Target: allophanate hydrolase-related protein from Propionibacteriaceae, sequence: MGETSPDVEVAVVGAHLSGMPLNHQLVEAEASLVVRSHTAPRYRLFDLGLEPARPGLVRDVANGTVIEVEVWALSEAAFGRFVNLLASPLAMGHIELTDGRWVNGFVCEPYALGSATDISSCGGWRRYVSQGAVHK
Starting binder, a nanobody numbered straight along its chain: EVKLVESGGGLVQPGGSLRLSCAASGSTFRMKIMGWYRQTPGKQRDLVADINASGLALYGDSVKGRFTISRDNTKNTVYLQMNSLKPEDTAVYYCYGLDEGNKLYWGQGTQVTVSS

A model of the two together, with the target as the first chain:
Amino acid sequence: MGETSPDVEVAVVGAHLSGMPLNHQLVEAEASLVVRSHTAPRYRLFDLGLEPARPGLVRDVANGTVIEVEVWALSEAAFGRFVNLLASPLAMGHIELTDGRWVNGFVCEPYALGSATDISSCGGWRRYVSQGAVHK
Amino acid sequence: EVKLVESGGGLVQPGGSLRLSCAASGSTFRMKIMGWYRQTPGKQRDLVADINASGLALYGDSVKGRFTISRDNTKNTVYLQMNSLKPEDTAVYYCYGLDEGNKLYWGQGTQVTVSS
Repeated sequence: MGETSPDVEVAVVGAHLSGMPLNHQLVEAEASLVVRSHTAPRYRLFDLGLEPARPGLVRDVANGTVIEVEVWALSEAAFGRFVNLLASPLAMGHIELTDGRWVNGFVCEPYALGSATDISSCGGWRRYVSQGAVHK
Repeated sequence: EVKLVESGGGLVQPGGSLRLSCAASGSTFRMKIMGWYRQTPGKQRDLVADINASGLALYGDSVKGRFTISRDNTKNTVYLQMNSLKPEDTAVYYCYGLDEGNKLYWGQGTQVTVSS
């Protein structure tokens, strides 16, 4: 934590993860990493085929698995700006973590899944990208 | 019943090394992912490293380059080689595993203490 307590936590699963292309947006917003974790075993992850490359996270109680996340803390103002800039099929929702907490996080609308590749078996976006499946 | 049993914790001076082990006992089974979390008092468990069945590993930024995770599938065992240890690495280290049915298992934890 920095010098002040951040107001809002957000779970990220894709391009905003440490070492991924959009992580700088969190750093520039003066966000701080709280923890590295996983979702509860009730989520699936999809490569949406977008540019820039981004995954879609979907809750699936029956067929889900754990997906790598990072939880970042940021101001209400920065959080509001991220929500304002979200474009379909991504939306802000709540994500269940392995410790039972629910935190704000990017989720994916189901209509986008028909053309997406299910990458849940990789366990997370960073592992998927490191296998060379996505142009960086 | 599947149990994850950690070992190898202890007290070490800064700059030292430890090797943690975690064995899945109780049955033969397939683990999709095995890995390690760590926790200090009053804080959430933080993911240190994990490794899938084909040997692809991921590391938290604070341990990358210092820690190496590996697994022996014939022994159902995961190892964490911890080098260049720092006081901030002091924590209880928990083994975890995810089986083919997406069931999560946790070990009981092993204490690692880094102090002079």
Every verdict on binding below is a prediction drawn from modelled structures, which are themselves computed, and no experiment has tested any of it.

Q: The starting nanobody is the current lead. The first round applies K32R/I33E/N52D, two changes in CDR1 and one in CDR2. How does the new version compare?

A: It is a far better predicted binder and becomes the current lead. In the starting design, K32 only grazes target T65, I33 sits lightly against G123 and R127, and N52 makes slight contact with R127 and Q131. Afterwards, R32 hydrogen-bonds to T65 and to the backbone of S121, E33 hydrogen-bonds to H38 and forms a salt bridge with R127, and D52 also forms a salt bridge with R127. A likely reason is charge: two new acids now face a basic target residue. The three changes arrive together, so their shares can't be separated.

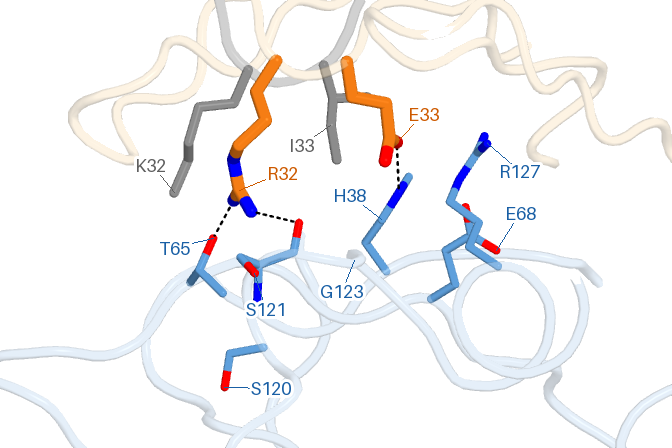
Close-up of K32R and I33E near target residues T65, S121, H38 and R127, with old side chains gray, new ones orange and the target's residues blue. These views use one predicted model apiece and draw its polar contacts as dashes; a bond that most other predictions lack is treated as absent in the text.

Q: The next round tries T28I/D99S, one change in CDR1 and one in CDR3. Is the predicted effect positive or negative?

A: Strongly negative, so the current lead stays. Neither T28 nor D99 has a steady contact with the target, and neither do I28 and S99. The contacts therefore don't explain the drop, and this round alone can't say which change causes it.

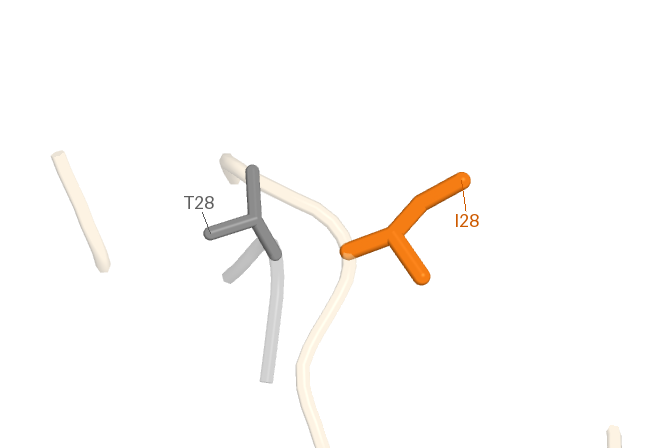
Close-up of T28I, with no target residue close enough to be drawn.

Q: L56D/A57T/L58D changes three neighbouring CDR2 positions. Does this version overtake the current lead?

A: No, it ranks worse in the predictions and is set aside. Position 56 bonds to target R127 through its backbone, and D56 keeps that bond. Position 57 has no steady contact before or after. L58 packs against R127, whereas D58 forms salt bridges with target R36 and R126 but also lies close to the acidic E68. Binder D50 loses its own backbone hydrogen bond to R127. Repulsion between D58 and E68 may offset some of the new attraction, though the round doesn't isolate any one change.

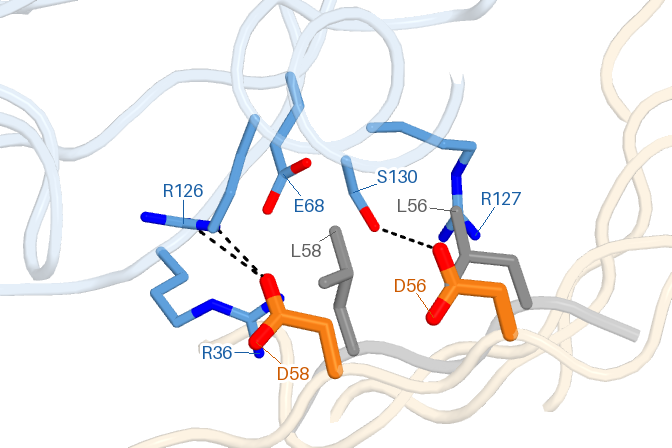
Close-up of L56D and L58D near target residues R36, E68, R126 and R127.

Q: E33Q/L58D/Y59W combines a CDR1 change with two in CDR2. Where does it rank?

A: Level with the current lead, which is kept. Q33 loses E33's salt bridge with R127 and its hydrogen bond to H38, leaving only light contact with H38 and G123. D58 again bridges R36 and R126 with E68 close by, while W59 touches R36 as lightly as Y59 does. Elsewhere, D50 gives up its salt bridge with R36 and its backbone bond to R127, L56 packs against Q131, and N102 bonds to the backbone of G64. Perhaps the charge lost at position 33 is balanced by the charge gained at 58.

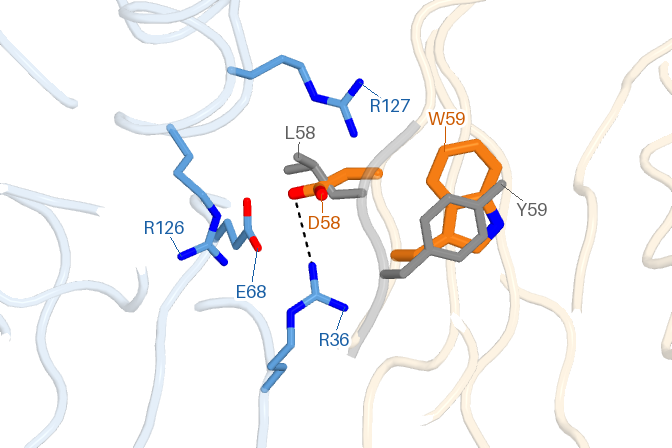
Close-up of L58D and Y59W near target residues R36, E68, R126 and R127.

Q: D50N/Y96W alters one residue in CDR2 and one in CDR3. Is the result a better or a poorer predicted binder?

A: A much poorer one, and the current lead is unchanged. In the lead, D50 forms salt bridges with target R36 and R127, despite having E68 nearby, and Y96 packs against H38. The model finds no placement for the variant that it trusts, so its new contacts can't be read. N50 is close to D50 in size but has no charge, so losing the salt bridges is a plausible cause. The part played by W96 remains unknown.

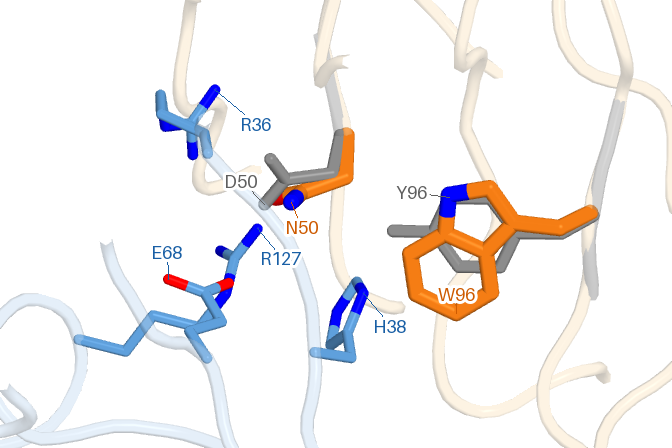
Close-up of D50N and Y96W near target residues R36, H38, E68 and R127, with the variant laid onto the earlier design's pose.

Q: D50L/D52S replaces two acids in CDR2. What happens to the ranking?

A: It falls steeply, and the current lead holds its place. D50 and D52 both form salt bridges with R127, and D50 also reaches R36. L50 and S52 carry no charge, so neither can replace those bridges, which probably matters here. The variant has no reliable modelled pose, and the two losses can't be weighed separately.

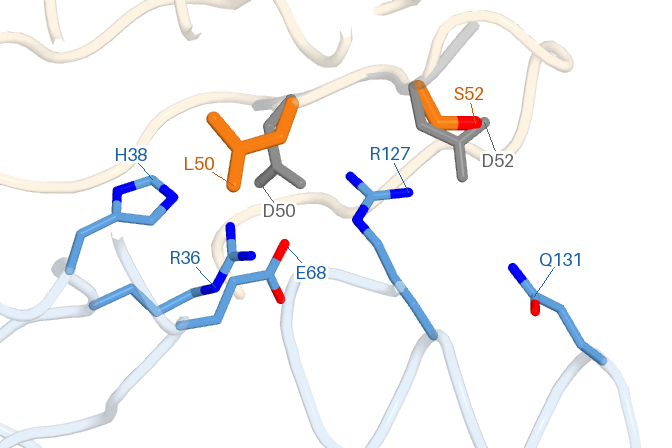
Close-up of D50L and D52S near target residues R36, E68, R127 and Q131, with the variant laid onto the earlier design's pose.

Q: L56G/L98I trims a CDR2 side chain and swaps one CDR3 hydrophobic residue for another. Does it gain or lose?

A: It gains: this is a better predicted binder, and it becomes the current lead. G56 keeps the backbone hydrogen bond to R127, which never depended on the leucine side chain. I98 still packs against target V66, and L104 now joins it there, while N102 loses its side-chain bond to T65. The extra hydrophobic contact with V66 may help, but the round doesn't show which change deserves the credit.

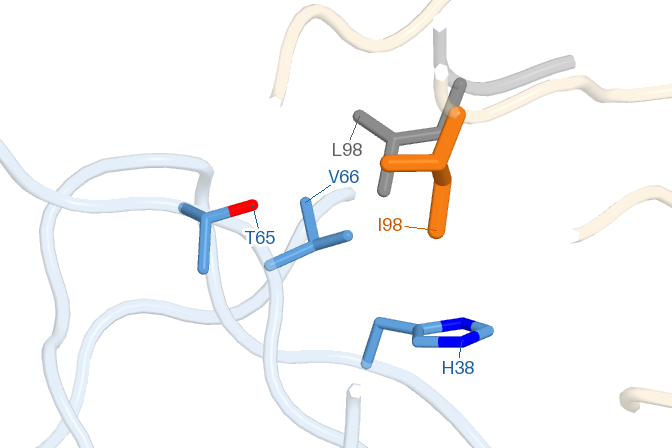
Close-up of L98I near target residues H38, T65 and V66.

Q: R30S/A57T/D99S touches all three CDRs. How does it fare against the current lead?

A: It ranks worse, so the lead stays. Positions 30 and 99 have no steady target contact before or after, and T57 merely brushes R127. N102 gains a side-chain bond to T65, while D50 loses its backbone bond to R127. That lost bond may contribute, but the contacts give no clear culprit.

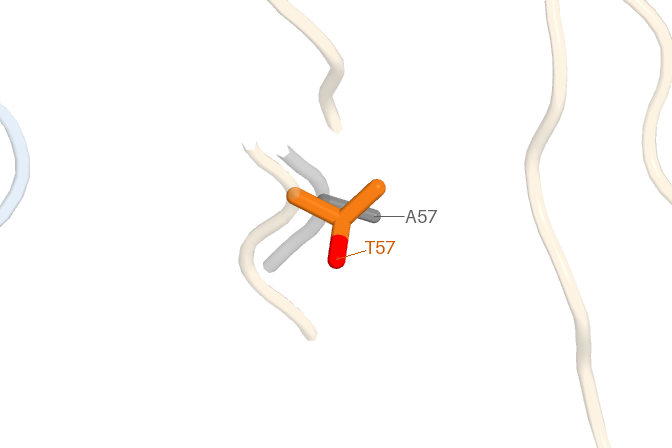
Close-up of A57T, with no target residue close enough to be drawn.

Q: R30S/N102S pairs a CDR1 change with one in CDR3. Is the predicted effect positive or negative?

A: Neither, to any useful degree: the variant ranks about the same, and the current lead is kept. Position 30 remains without a steady contact. N102 packs on T65 and bonds to it through its backbone; S102 still packs there and bonds through its side chain instead. R32 switches its bond from the backbone of S121 to that of V66, and L104 loses its packing on V66. Serine is small and polar like asparagine, which may be why T65 accepts either.

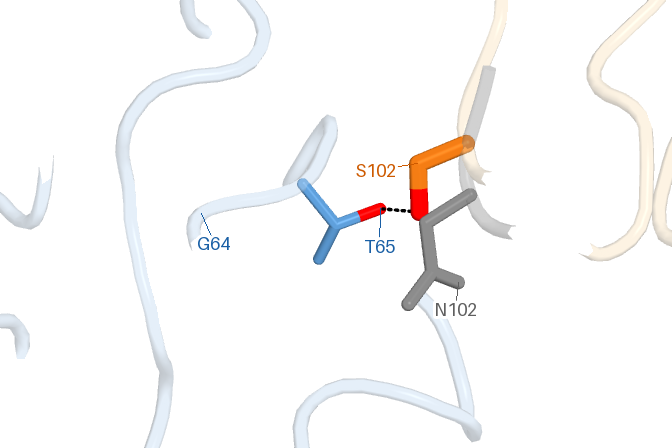
Close-up of N102S near target residues G64 and T65.

Q: T28I/R30S/N102S adds a further CDR1 change to that pair. Does the ranking move?

A: Hardly at all, and the current lead remains. I28 and S30 have no steady contact, S102 keeps its hold on T65, and R32 again bonds to the backbone of V66 rather than S121. L104 also packs against T98. Since T28I is tolerated here, D99S becomes the likelier source of the earlier large loss for T28I/D99S, though that round used a different lead.

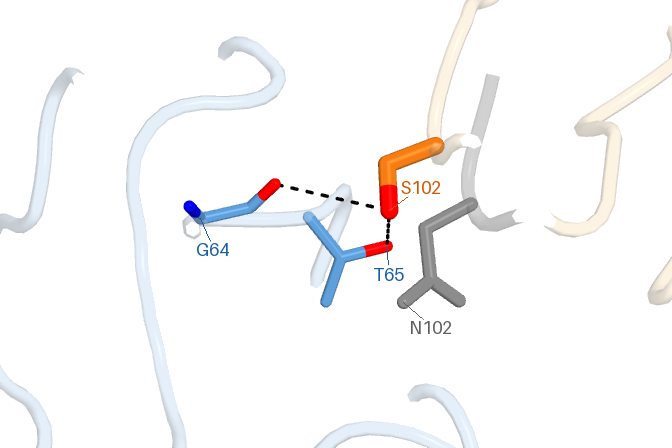
Close-up of N102S, from the round with T28I and R30S, near target residues G64 and T65.

Q: E33R/L58I reverses a charge in CDR1 and reshapes a hydrophobic residue in CDR2. What is the outcome?

A: A far poorer predicted binder, so nothing is carried forward. E33 bonds to H38 and forms a salt bridge with R127, while L58 packs on R127. R33 would set positive charge against positive charge, a probable reason for the fall. The variant's pose is too uncertain to read, and the effect of I58 can't be separated.

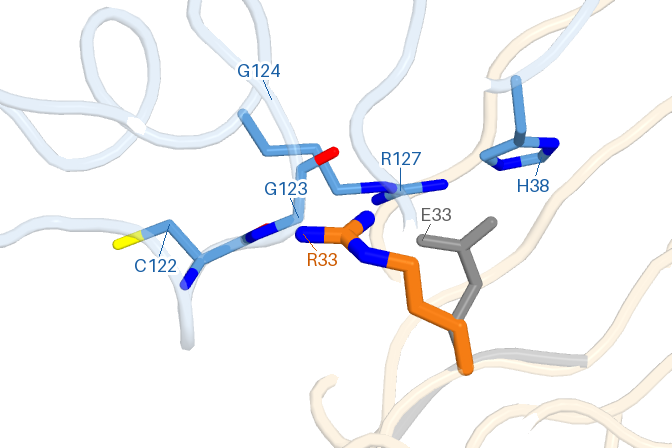
Close-up of E33R near target residues H38, G123 and R127, with the variant laid onto the earlier design's pose.

Q: A57T/D99S/N102S makes one change in CDR2 and two in CDR3. Better or worse?

A: Worse, and the current lead stands. S102 still packs on T65 and hydrogen-bonds to it, and T57 makes only slight contact with R127. S99 touches nothing steadily. R32 moves its bond from S121 to V66, and D50 loses its backbone bond to R127. Because N102S ranks level in two rounds without A57T and D99S, suspicion falls on one or both of those, although the contacts don't say why.

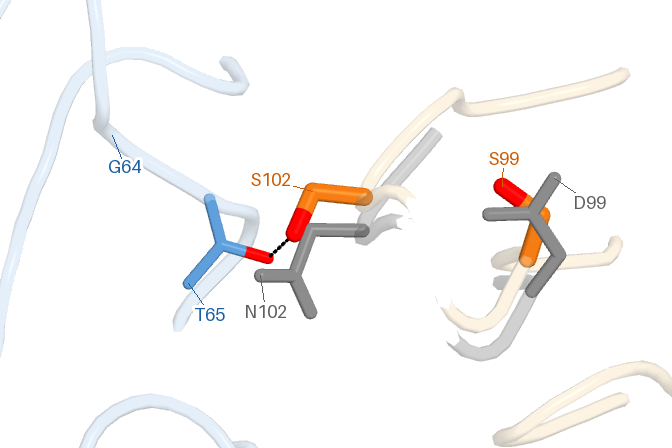
Close-up of D99S and N102S near target residues G64 and T65.

Q: R32Q/D50W/G56D puts one change in CDR1 and two in CDR2. How does this version rank?

A: Far worse, leaving the current lead in place. R32 bonds to T65 and the backbone of S121, D50 forms a salt bridge with R127, and G56 offers its backbone to R127. W50 is bulky and uncharged, so it can't supply D50's salt bridge, which is a plausible part of the loss. No trustworthy pose emerges, and the three effects stay entangled.

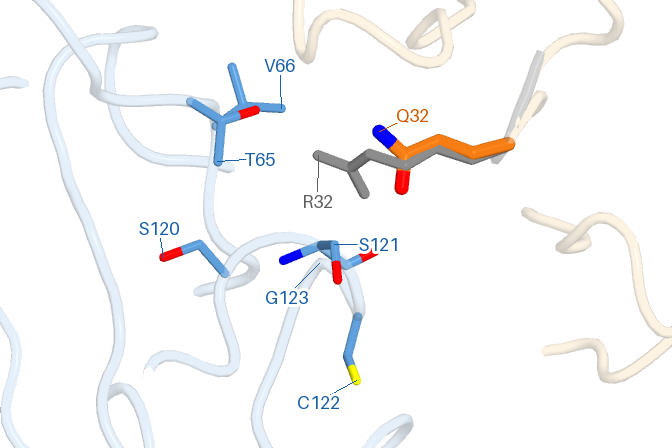
Close-up of R32Q near target residues T65, V66, S121 and G123, with the variant laid onto the earlier design's pose.

Q: Y96N/N102L/L104V changes three CDR3 positions. Does the current lead survive the comparison?

A: It does, because the variant is a far poorer predicted binder. Y96 packs on H38, N102 holds T65, and L104 packs on V66. N96 lacks the aromatic ring and L102 lacks a polar side chain, so both contacts may suffer. The modelled pose is unreliable, and no single change can be blamed.

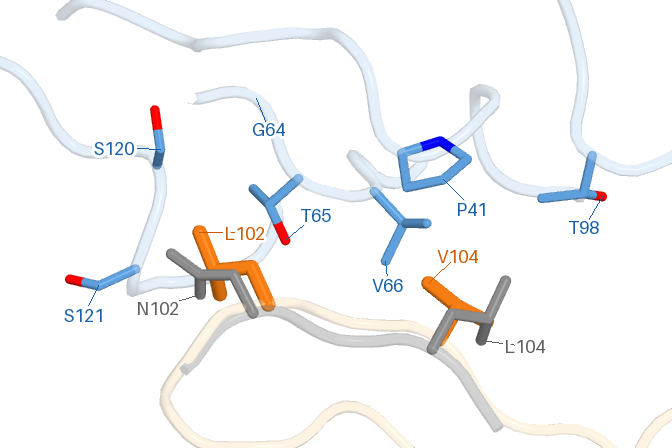
Close-up of N102L and L104V near target residues G64, T65, V66 and T98, with the variant laid onto the earlier design's pose.

Q: D50Q/D52S/I98S takes two acids from CDR2 and a hydrophobic residue from CDR3. Which way does the prediction go?

A: Sharply down, so the lead is retained. D50 and D52 both form salt bridges with R127, and I98 packs on V66. Q50 and S52 are polar but uncharged, which probably weakens the hold on R127. S98 may cost something too, but the round can't divide the loss, and the pose is not dependable.

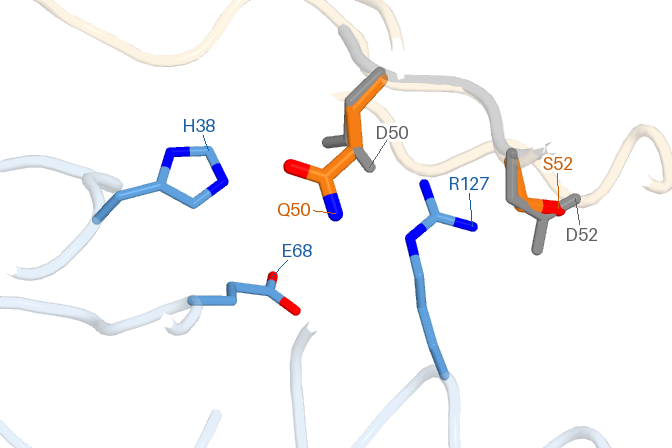
Close-up of D50Q and D52S near target residues H38, E68 and R127, with the variant laid onto the earlier design's pose.

Q: R32K/D50N/L104N changes one residue in each CDR. Is it a better predicted binder than the current lead?

A: No, it ranks far worse and is not kept. K32 retains the positive charge of R32, whereas N50 loses the negative charge that D50 presents to R127, and N104 puts a polar side chain where L104 packs on V66. The missing charge at 50 is a reasonable suspect, but the changes come together and the variant has no settled pose.

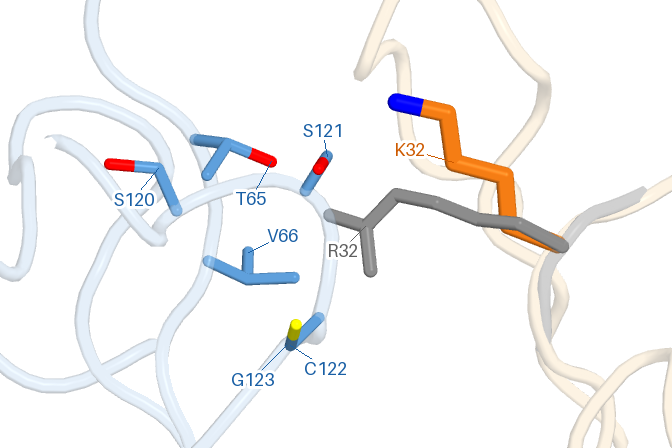
Close-up of R32K near target residues T65, V66, S121 and G123, with the variant laid onto the earlier design's pose.

The best design overall is the lead set by L56G/L98I, which also carries K32R/I33E/N52D and is predicted to bind far better than the starting nanobody: EVKLVESGGGLVQPGGSLRLSCAASGSTFRMREMGWYRQTPGKQRDLVADIDASGGALYGDSVKGRFTISRDNTKNTVYLQMNSLKPEDTAVYYCYGIDEGNKLYWGQGTQVTVSS

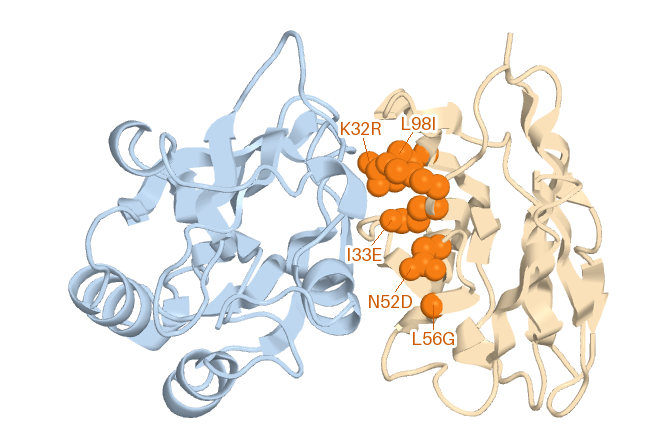
The whole final complex, with the target pale blue, the binder pale orange and the side chains that differ from the start shown as orange spheres.

Q: What, then, does this target want from a binder?

A: The predictions favor acids facing R127. Aspartate at 50 is the most consistent lesson: every round that replaces it, whether with N, L, W or Q, ranks far worse, though always alongside other changes. Aspartate at 52 has similar support, but its losses always coincide with losses at 50. Glutamate at 33 suits R127 and H38; glutamine is tolerated in one combination, while arginine appears in a steep failure.

Around T65 and V66, the predictions favor arginine at 32, a small polar residue at 102 (N or S), and hydrophobic residues at 98 and 104. Y96 gives H38 an aromatic partner, and both rounds that replace it fall far. At 56, glycine suffices, since the contact comes from the backbone. Leucine at 58 is a sound choice; aspartate there gives mixed results near E68.

The framework contributes too: Y37 meets S37 and H38, Q44 reaches E9 and R101, and D46 and L47 hold R36. These positions are never varied, so keeping them is the cautious choice.

What to avoid is uncharged residues at 50, positive charge at 33, and, more tentatively, A57T and D99S, which appear only in rounds that rank worse, for reasons the contacts leave open.